The starting design is an antibody Fv modelled against an FHA domain-containing protein from Halobacteriovorax, where it covers a short helix and the neighbouring strands and loops.

Target: MICFEITDSSTPYILGSHTYKGNILTIGHSNSCTLIDPKSENLEMSLSKDKLYIENLRAGYFYKVNGKKISGKKVIAKGDVVNFSNITFTVLEFSYNHIDPITDIDNLYKKRIEESPELEEILSLIEKEFIHLEKIKYDEK

Starting design: VH: QVQLVESGGNVVQPGRSLRLSCTASGFTSRNYTMHWVRQAPDKGLEWVAIIDSSNGKTFYADSVKGRFTISRDNSKDTLYLQMNSLRAEDTAVYYCAKLKYNTQYNLLEQVWGQGTTVTVSS VL: DIQMTQSPSTLSASVGDRVTITCRASQSVKALLAWYQQKPGKAPKLLIYKTSILQSGVPSRFSGSGSGTEFTLTISGLQPDDFATYYCQQLTTVYTFGQGTKVEIK

Backbone model:
Amino acid sequence: MICFEITDSSTPYILGSHTYKGNILTIGHSNSCTLIDPKSENLEMSLSKDKLYIENLRAGYFYKVNGKKISGKKVIAKGDVVNFSNITFTVLEFSYNHIDPITDIDNLYKKRIEESPELEEILSLIEKEFIHLEKIKYDEK
Amino acid sequence: QVQLVESGGNVVQPGRSLRLSCTASGFTSRNYTMHWVRQAPDKGLEWVAIIDSSNGKTFYADSVKGRFTISRDNSKDTLYLQMNSLRAEDTAVYYCAKLKYNTQYNLLEQVWGQGTTVTVSS
Amino acid sequence: DIQMTQSPSTLSASVGDRVTITCRASQSVKALLAWYQQKPGKAPKLLIYKTSILQSGVPSRFSGSGSGTEFTLTISGLQPDDFATYYCQQLTTVYTFGQGTKVEIK
């Protein structure tokens, strides 16, 4: 679960507090982003164990954490302020909980389809098979 | 249940000022965006202004920028639209609305008022 | 500002019909498109957000599709309550509405 507040954006509908139960959340111009801002580069938040990570998805792009310029992957914490493109957000809370594996698979394949749209049909078939296998595993528990 | 009630609509001459109010009834969270949307007689909808409930950031349509000011009073759960230098083309029904994006369920939650009428004529 | 053009302006239909309304943007709005229903003397009601996501309590006979510059609202099995005016709205920066499509009884 990732909780954050967007305090500045060029896209008004995303302003305010957000709660997301997934382990991977994206903000940026891609239609597959969790939050779409057409004027923003793509940024990813990922939750792994006890740590929240942030990463720019475009090589050579920079963002700021508490005013410090960063490129690549960085650990962030409650109270950290992130600035990228026209967006400012503050980390409110996060906790690593059991995540629905089907949600995780769906997020992975959405990202891959955005990166390689010409492969959408094949990637969708593979995703359906992984989701089917994962459902069988839960049903046996 | 949350309800919004607009007030302050009137008939005024061009160049005059008018202040619209939108009062919330029922309990509401502080994390909304508040909007004004207008509709001229027999015309479509036109977005006017937005204010974020948490940080007070504002956005305006080009047609009203510099003349209209959106504001709110959290102590009274009231949204305002100060309209200065009114023109005939500002004649419309003015709606207020609350919008919140629910990231958990991918829903855009909205509450609309009933509207208040502003007529600008000589 | 992004111009939003709806077609048709008026549509005549009977209960049970399938109707399609289109909305074209003058430039890409990504997936940030909403559909509203408005009845005379009433405030607009949000039906669809983010191109295809139904608002809570909206009947499943409503559906949306499209991306970028071209979008559609479809009503499958039109009901008496669906005779209204429909608006698209882009949600990028200045929230421009389409001019509206009136759905009337044939």
């Amino acid at each position: 679960m990732i909780c954050f507040e967007i305090t500045d954006s060029s896209t008004p509908y995303i302003l305010g507090s957000h709660t997301y139960k997934g382990n991977i959340l994206t903000i940026g111009h891609s239609n597959s982003c969790t939050l779409i801002d057409p004027k923003s580069e793509n940024l990813e938040m990922s939750l792994s164990k006890d740590k929240l990570y942030i990463e720019n998805l475009r090589a050579g792009y920079f963002y700021k954490v508490n005013g410090k310029k960063i490129s690549g992957k960085k650990v962030i914490a409650k109270g950290d302020v992130v600035n990228f493109s026209n967006i400012t957000f503050t980390v409110l809370e996060f906790s690593y909980n059991h995540i629905d594996p089907i949600t995780d698979i769906d997020n992975l394949y959405k990202k891959r389809i955005e990166e390689s749209p010409e492969l959408e049909e094949i990637l969708s078939l593979i995703e359906k098979e992984f989701i089917h296998l994962e459902k069988i595993k839960y049903d046996e528990k | 249940q949350v309800q919004l009630v607009e007030s302050g609509g009137n008939v005024v001459q061009p160049g005059r000022s008018l202040r619209l109010s939108c009062t919330a009834s029922g309990f509401t969270s502080r994390n909304y965006t508040m909007h004004w949307v207008r509709q001229a007689p027999d015309k479509g909808l036109e977005w006017v202004a937005i204010i974020d409930s948490s940080n007070g950031k504002t956005f305006y349509a080009d047609s009203v920028k510099g003349r209209f000011t959106i504001s709110r009073d959290n102590s009274k759960d009231t949204l305002y639209l100060q309209m200065n230098s009114l023109r005939a083309e500002d004649t419309a029904v003015y709606y207020c609305a609350k919008l919140k994006y629910n990231t958990q369920y991918n829903l855009l939650e909205q509450v609309w008022g009933q509207g208040t009428t502003v007529t600008v004529s000589s | 500002d992004i111009q939003m053009t709806q077609s048709p302006s008026t549509l005549s239909a009977s209960v049970g019909d399938r109707v399609t309304i289109t909305c074209r943007a003058s430039q890409s709005v990504k997936a940030l498109l909403a559909w509203y229903q408005q009845k005379p003397g009433k405030a607009p009601k949000l039906l669809i957000y983010k191109t295809s996501i139904l608002q809570s309590g909206v009947p499943s006979r409503f559906s949306g599709s499209g991306s970028g510059t071209e979008f559609t609202l479809t009503i499958s099995g039109l009901q008496p309550d669906d005779f209204a005016t429909y608006y698209c709205q882009q949600l990028t920066t200045v929230y421009t509405f389409g001019q509206g499509t009136k759905v009337e009884i044939k």

Binder residues carry H: (heavy) or L: (light), target residues have no prefix, and numbering is sequential along each chain. Both chains surround the helix at Pro12 and Tyr13, with the heavy chain extending to Asp8 and Lys21 and the light chain to Ile36 and Pro38. All structures are predicted, and every effect reflects a computed score rather than a measurement.

The first design is H:D52I + H:S54P + H:Y101F. Originally H:Asp52 rests on Leu15, H:Ser54 grazes Glu5, and H:Tyr101 lies against Tyr13 and Leu35. The design scores far below the start. With no reliable pose, the cause is unclear, though proline may distort CDR-H2.

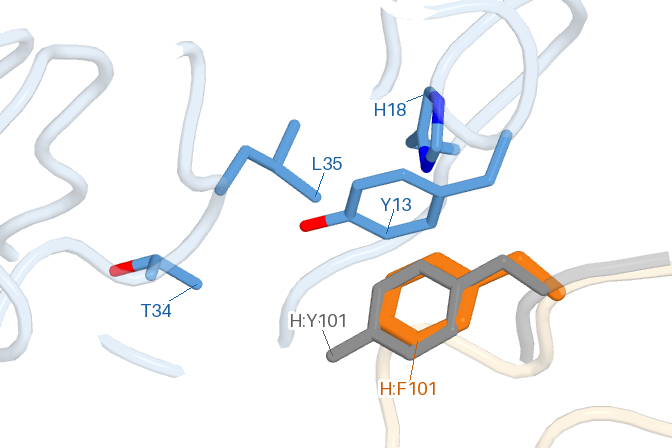
H:Y101F overlaid on the starting pose near Tyr13 and Leu35, with the old side chain gray, the new orange and target residues blue. In every panel, a dashed line is a polar contact in that particular model; a bond that most other predictions lack is treated as absent in the text.

In H:S54G + H:K57E + L:T93Y, two marginal residues change along with H:Lys57, which forms a salt bridge to Asp8. Predicted affinity drops sharply. The pose is uncertain, but Asp8 could plausibly repel the glutamate.

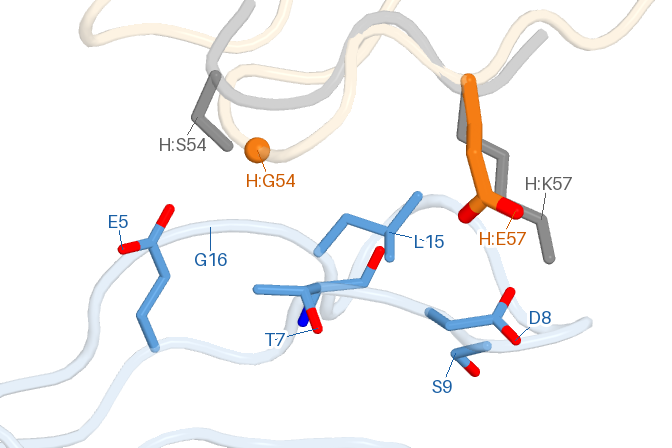
H:K57E and H:S54G near Glu5, Thr7 and Asp8.

H:T33R + H:N55D + L:T93V replaces two threonines that skim Pro12, plus H:Asn55, which hydrogen-bonds to the Thr7 backbone. It is far inferior by the score and cannot be placed confidently. Arginine may be too long to fit beside the helix.

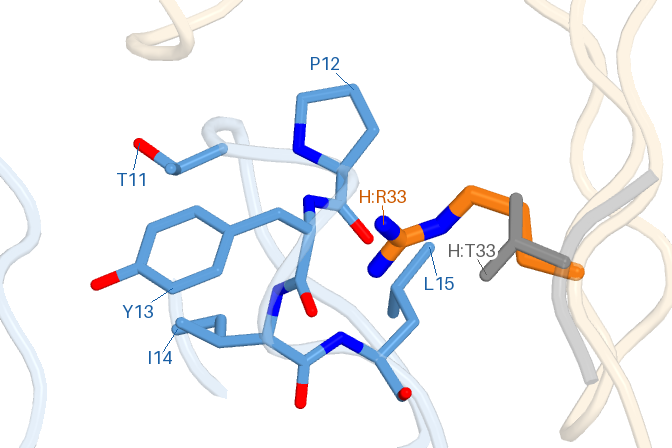
H:T33R overlaid on the starting pose near Pro12, Tyr13 and Leu15.

H:K57Y + L:A31R + L:Y95F alters the Asp8 salt bridge, L:Ala31 against Asn31, and L:Tyr95, which touches Pro12 and bonds to the Tyr13 backbone. This is expected to reduce affinity greatly. No dependable pose emerges; giving up two polar links at once may be responsible.

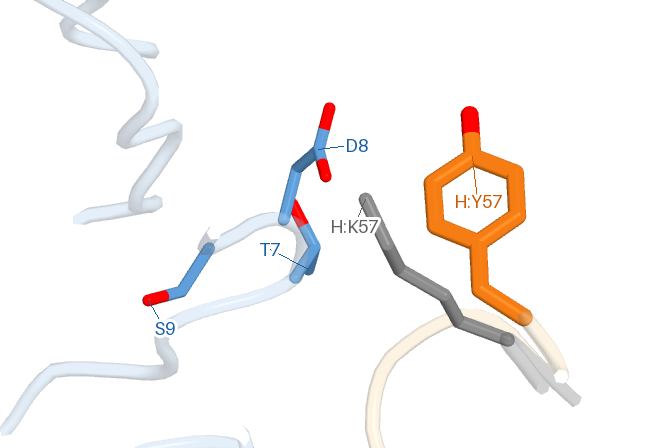
H:K57Y overlaid on the starting pose beside Asp8.

In H:K57S + H:T103H + L:Y49F, the outgoing residues pair with Asp8, hydrogen-bond to His18 and lean on Tyr13, respectively. The design falls far below the start. Its placement is unresolved, though serine cannot keep the salt bridge.

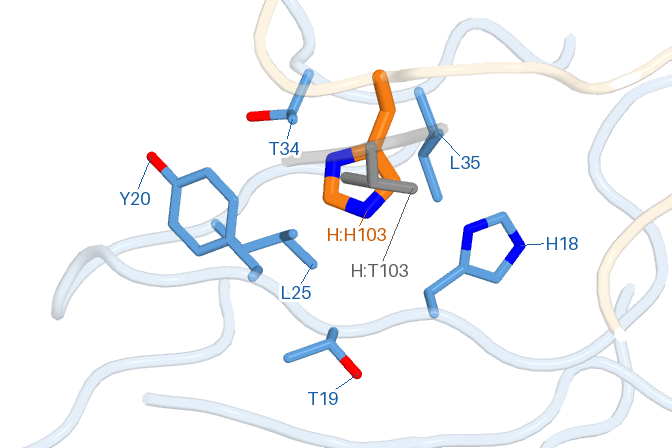
H:T103H near His18, Tyr20 and Leu35.

H:N31S + H:T33I + H:T103Q changes H:Asn31 against Ser17, H:Thr33 near Pro12, and the hydrogen-bond partner of His18. The score is much worse, and there are no trustworthy contacts to explain why.

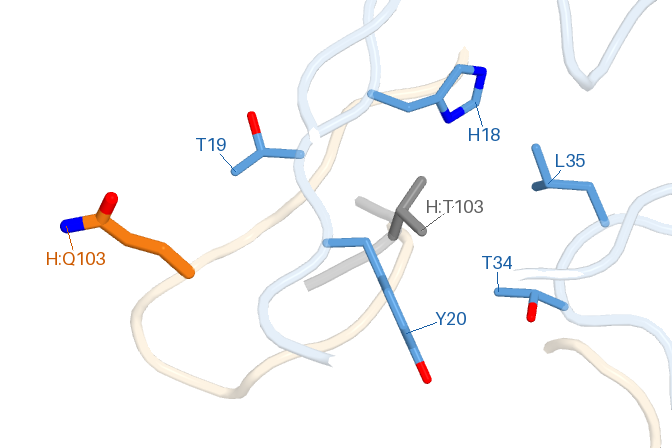
H:T103Q overlaid on the starting pose near His18 and Leu35.

H:N55T + H:F59L + L:Y95K replaces the residues bonding to the Thr7 and Tyr13 backbones, plus H:Phe59, which covers Pro12 and Leu15. A large loss of affinity is predicted. The pose is again doubtful, but removing two aromatic rings may leave Pro12 poorly enclosed.

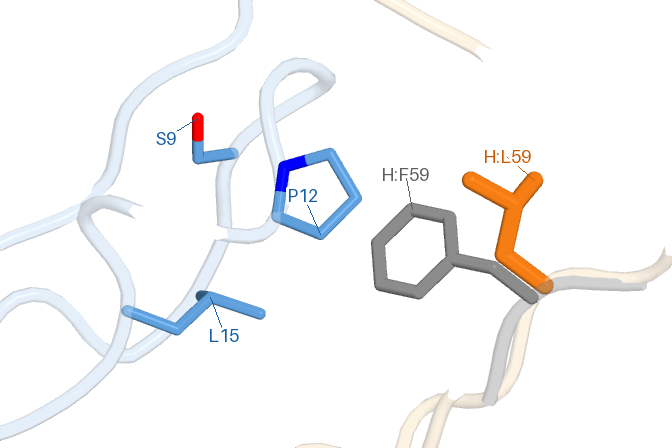
H:F59L overlaid on the starting pose near Pro12 and Leu15.

H:T33N + H:D52G + H:S54T changes H:Asp52 on Leu15 and two residues that only brush Pro12 and Glu5. It scores far above the start and becomes the running best. H:Asn33 hydrogen-bonds to the backbone of Pro12, Tyr13 and Leu15, H:Thr54 bonds to Glu5, and further bonds appear at Ser17 and Thr11. An amide can both donate and accept hydrogen bonds, which suits exposed backbone, and glycine may make room for it, although no substitution is tested alone.

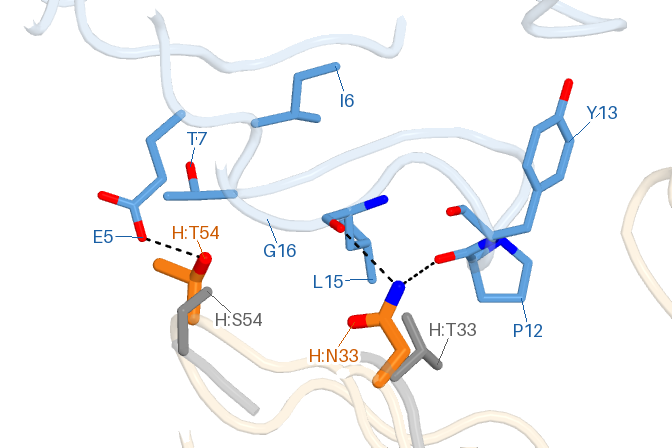
H:S54T and H:T33N near Glu5, Pro12, Tyr13 and Leu15, with the old binder overlaid on the new pose.

On that background comes L:L54I + L:S56G + L:Y95L. L:Leu54 grazes Lys135, L:Ser56 bonds to Asp139, and L:Tyr95 now engages Thr11, Pro12 and Tyr13. The design is inferior to the running best by the score. None of the new residues holds a steady contact, and two other light-chain bonds to Thr11 disappear. Leucine probably lacks the ring's reach toward the helix.

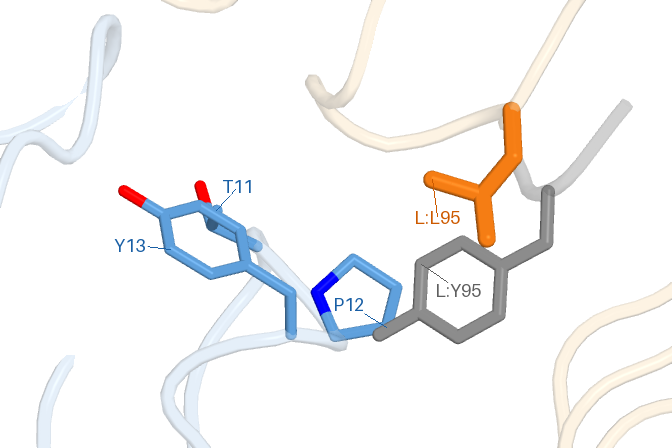
L:Y95L near Thr11, Pro12 and Tyr13.

H:T103V + L:A31I + L:T92A replaces H:Thr103 on His18 and Leu35, L:Ala31 on Asn31, and L:Thr92 on Thr11 and Pro38. The set is expected to enhance affinity and is carried forward. H:Val103 loses the His18 bond but nestles against Tyr20, Thr34 and Leu35, L:Ile31 reaches Ile36, and L:Ala92 keeps the backbone bond to Thr11. Better hydrophobic coverage is the likely benefit.

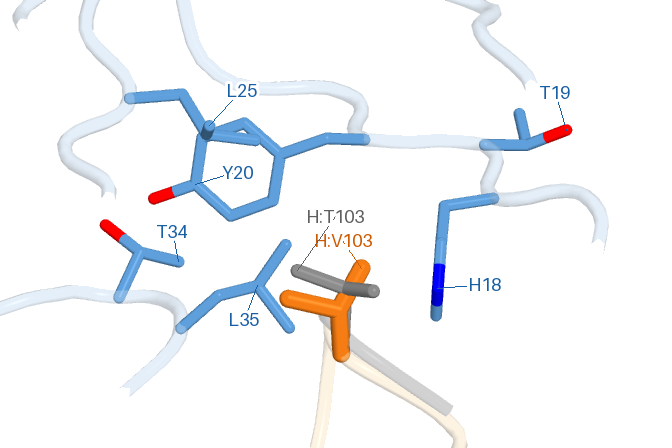
H:T103V near His18, Tyr20, Thr34 and Leu35.

Next is H:Q104Y + L:L32I + L:L91M. H:Gln104 lies along Tyr20 and bonds to the Lys21 backbone, while both leucines touch Tyr13. It scores below the running best. The light-chain replacements keep their contacts, but H:Tyr104 hardly reaches the target, suggesting that the glutamine's interactions are missed.

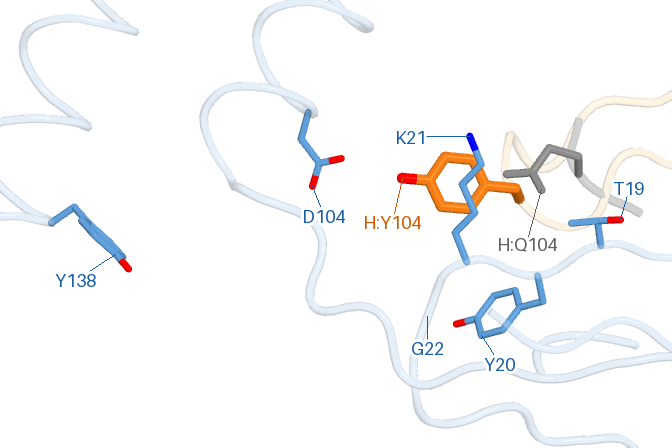
H:Q104Y near Thr19, Tyr20 and Lys21.

H:Y101W + L:I31P + L:L32I alters H:Tyr101 on Tyr13 and Leu35, and two CDR-L1 residues against Ile36. Predicted affinity falls steeply. All three retain their partners and H:Trp101 adds a backbone bond to Tyr13, but L:Tyr49 loses Tyr13 and L:Ser67 loses its bond to Asn31. These shifts hardly explain so large a drop; tryptophan's bulk or proline's rigidity may contribute.

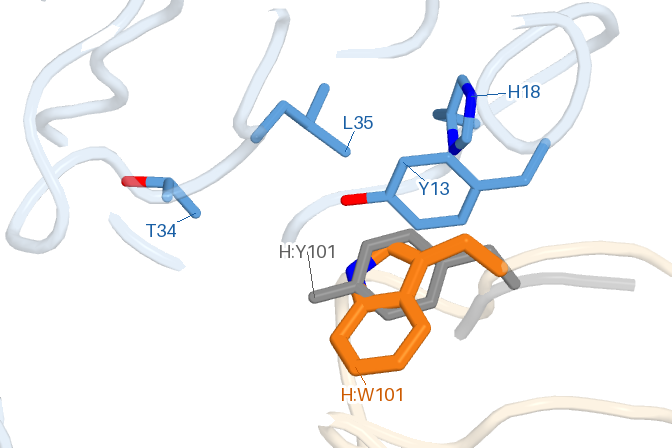
H:Y101W near Tyr13, His18 and Leu35.

H:F59V + L:K30R + L:T93A changes the ring over Pro12 and Leu15, the lysine on His29 and Pro38, and a peripheral threonine. The result ranks far below the running best. L:Arg30 bonds to the His29 backbone, but H:Val59 has no stable contact, so uncovering Pro12 is the likeliest cost.

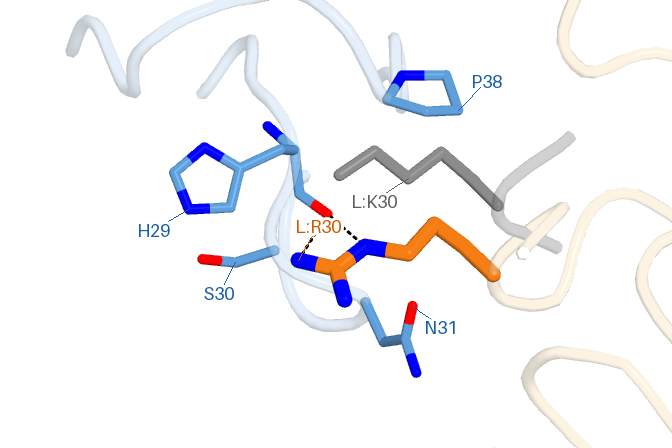
L:K30R near His29 and Pro38.

In H:S53G + H:L99Q + L:Y95F, the outgoing H:Ser53 skims Leu15, H:Leu99 has no regular partner, and L:Tyr95 touches Tyr13 and bonds to its backbone. The design is superior by the score and becomes the running best. H:Gln99 now bonds to the Tyr13 backbone, as does H:Asn33 once more, while L:Phe95 presses on Pro12 and Tyr13. Glutamine may take over the lost hydroxyl's role, which could help explain why L:Y95F fares better here than in its earlier combination.

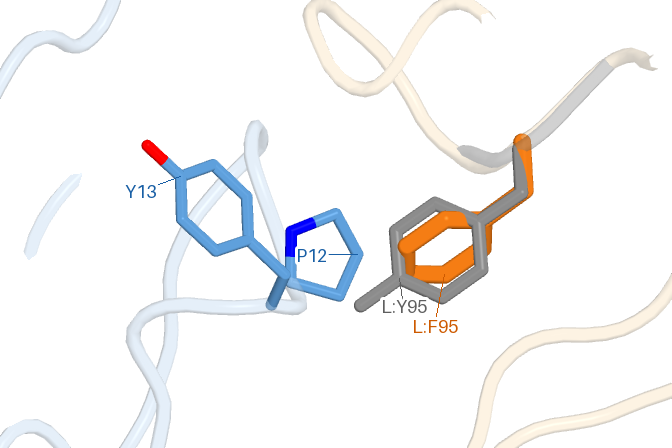
L:Y95F near Pro12 and Tyr13, with the old binder overlaid on the new pose.

H:K57N + L:A92G + L:T93A involves the Asp8 salt bridge, the backbone bond from L:Ala92 to Thr11, and a glancing contact with Ser10. Expected affinity is essentially unchanged, so the running best stays. L:Gly92 loses the Thr11 bond, while H:Asn57 hydrogen-bonds to Asp8 and the Thr7 backbone, perhaps compensating for the missing charge.

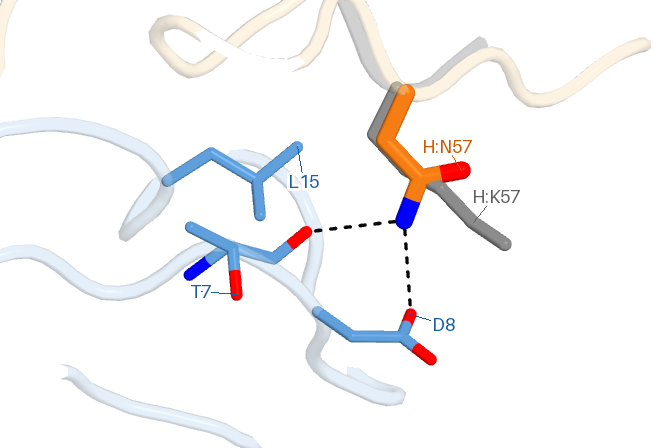
H:K57N near Thr7, Asp8 and Leu15.

The best design overall combines H:T33N + H:D52G + H:S53G + H:S54T + H:L99Q + H:T103V + L:A31I + L:T92A + L:Y95F. It scores far above the start and has a confidently predicted interface.

Final design: VH: QVQLVESGGNVVQPGRSLRLSCTASGFTSRNYNMHWVRQAPDKGLEWVAIIGGTNGKTFYADSVKGRFTISRDNSKDTLYLQMNSLRAEDTAVYYCAKQKYNVQYNLLEQVWGQGTTVTVSS VL: DIQMTQSPSTLSASVGDRVTITCRASQSVKILLAWYQQKPGKAPKLLIYKTSILQSGVPSRFSGSGSGTEFTLTISGLQPDDFATYYCQQLATVFTFGQGTKVEIK

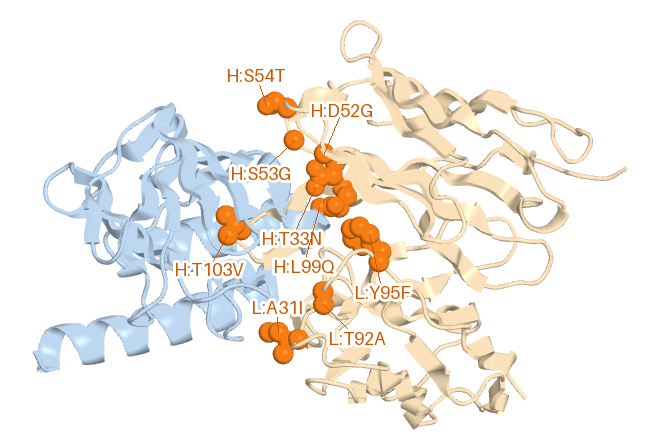
The final complex, with the target pale blue, the binder pale orange and changed side chains as orange spheres.

For this target, the predictions favor enclosing Pro12 and Tyr13 with aromatic rings at H:59, H:101, L:49 and L:95, while amides at H:33 and H:99 bond to the backbone around the helix. In CDR-H2 they favor glycines at H:52 and H:53, threonine at H:54 for Glu5, asparagine at H:55 for Thr7, and lysine or asparagine at H:57 for Asp8. Aliphatic side chains at H:103, L:31 and L:32 suit the surface around Leu35 and Ile36, with H:Gln104 holding the Lys21 backbone.

The predictions disfavor designs that shrink the rings beside Pro12, place an acid opposite Asp8, put proline at H:54 or L:31, or add bulk at H:101 or H:104. Because the substitutions always come in groups, each of these preferences remains an inference.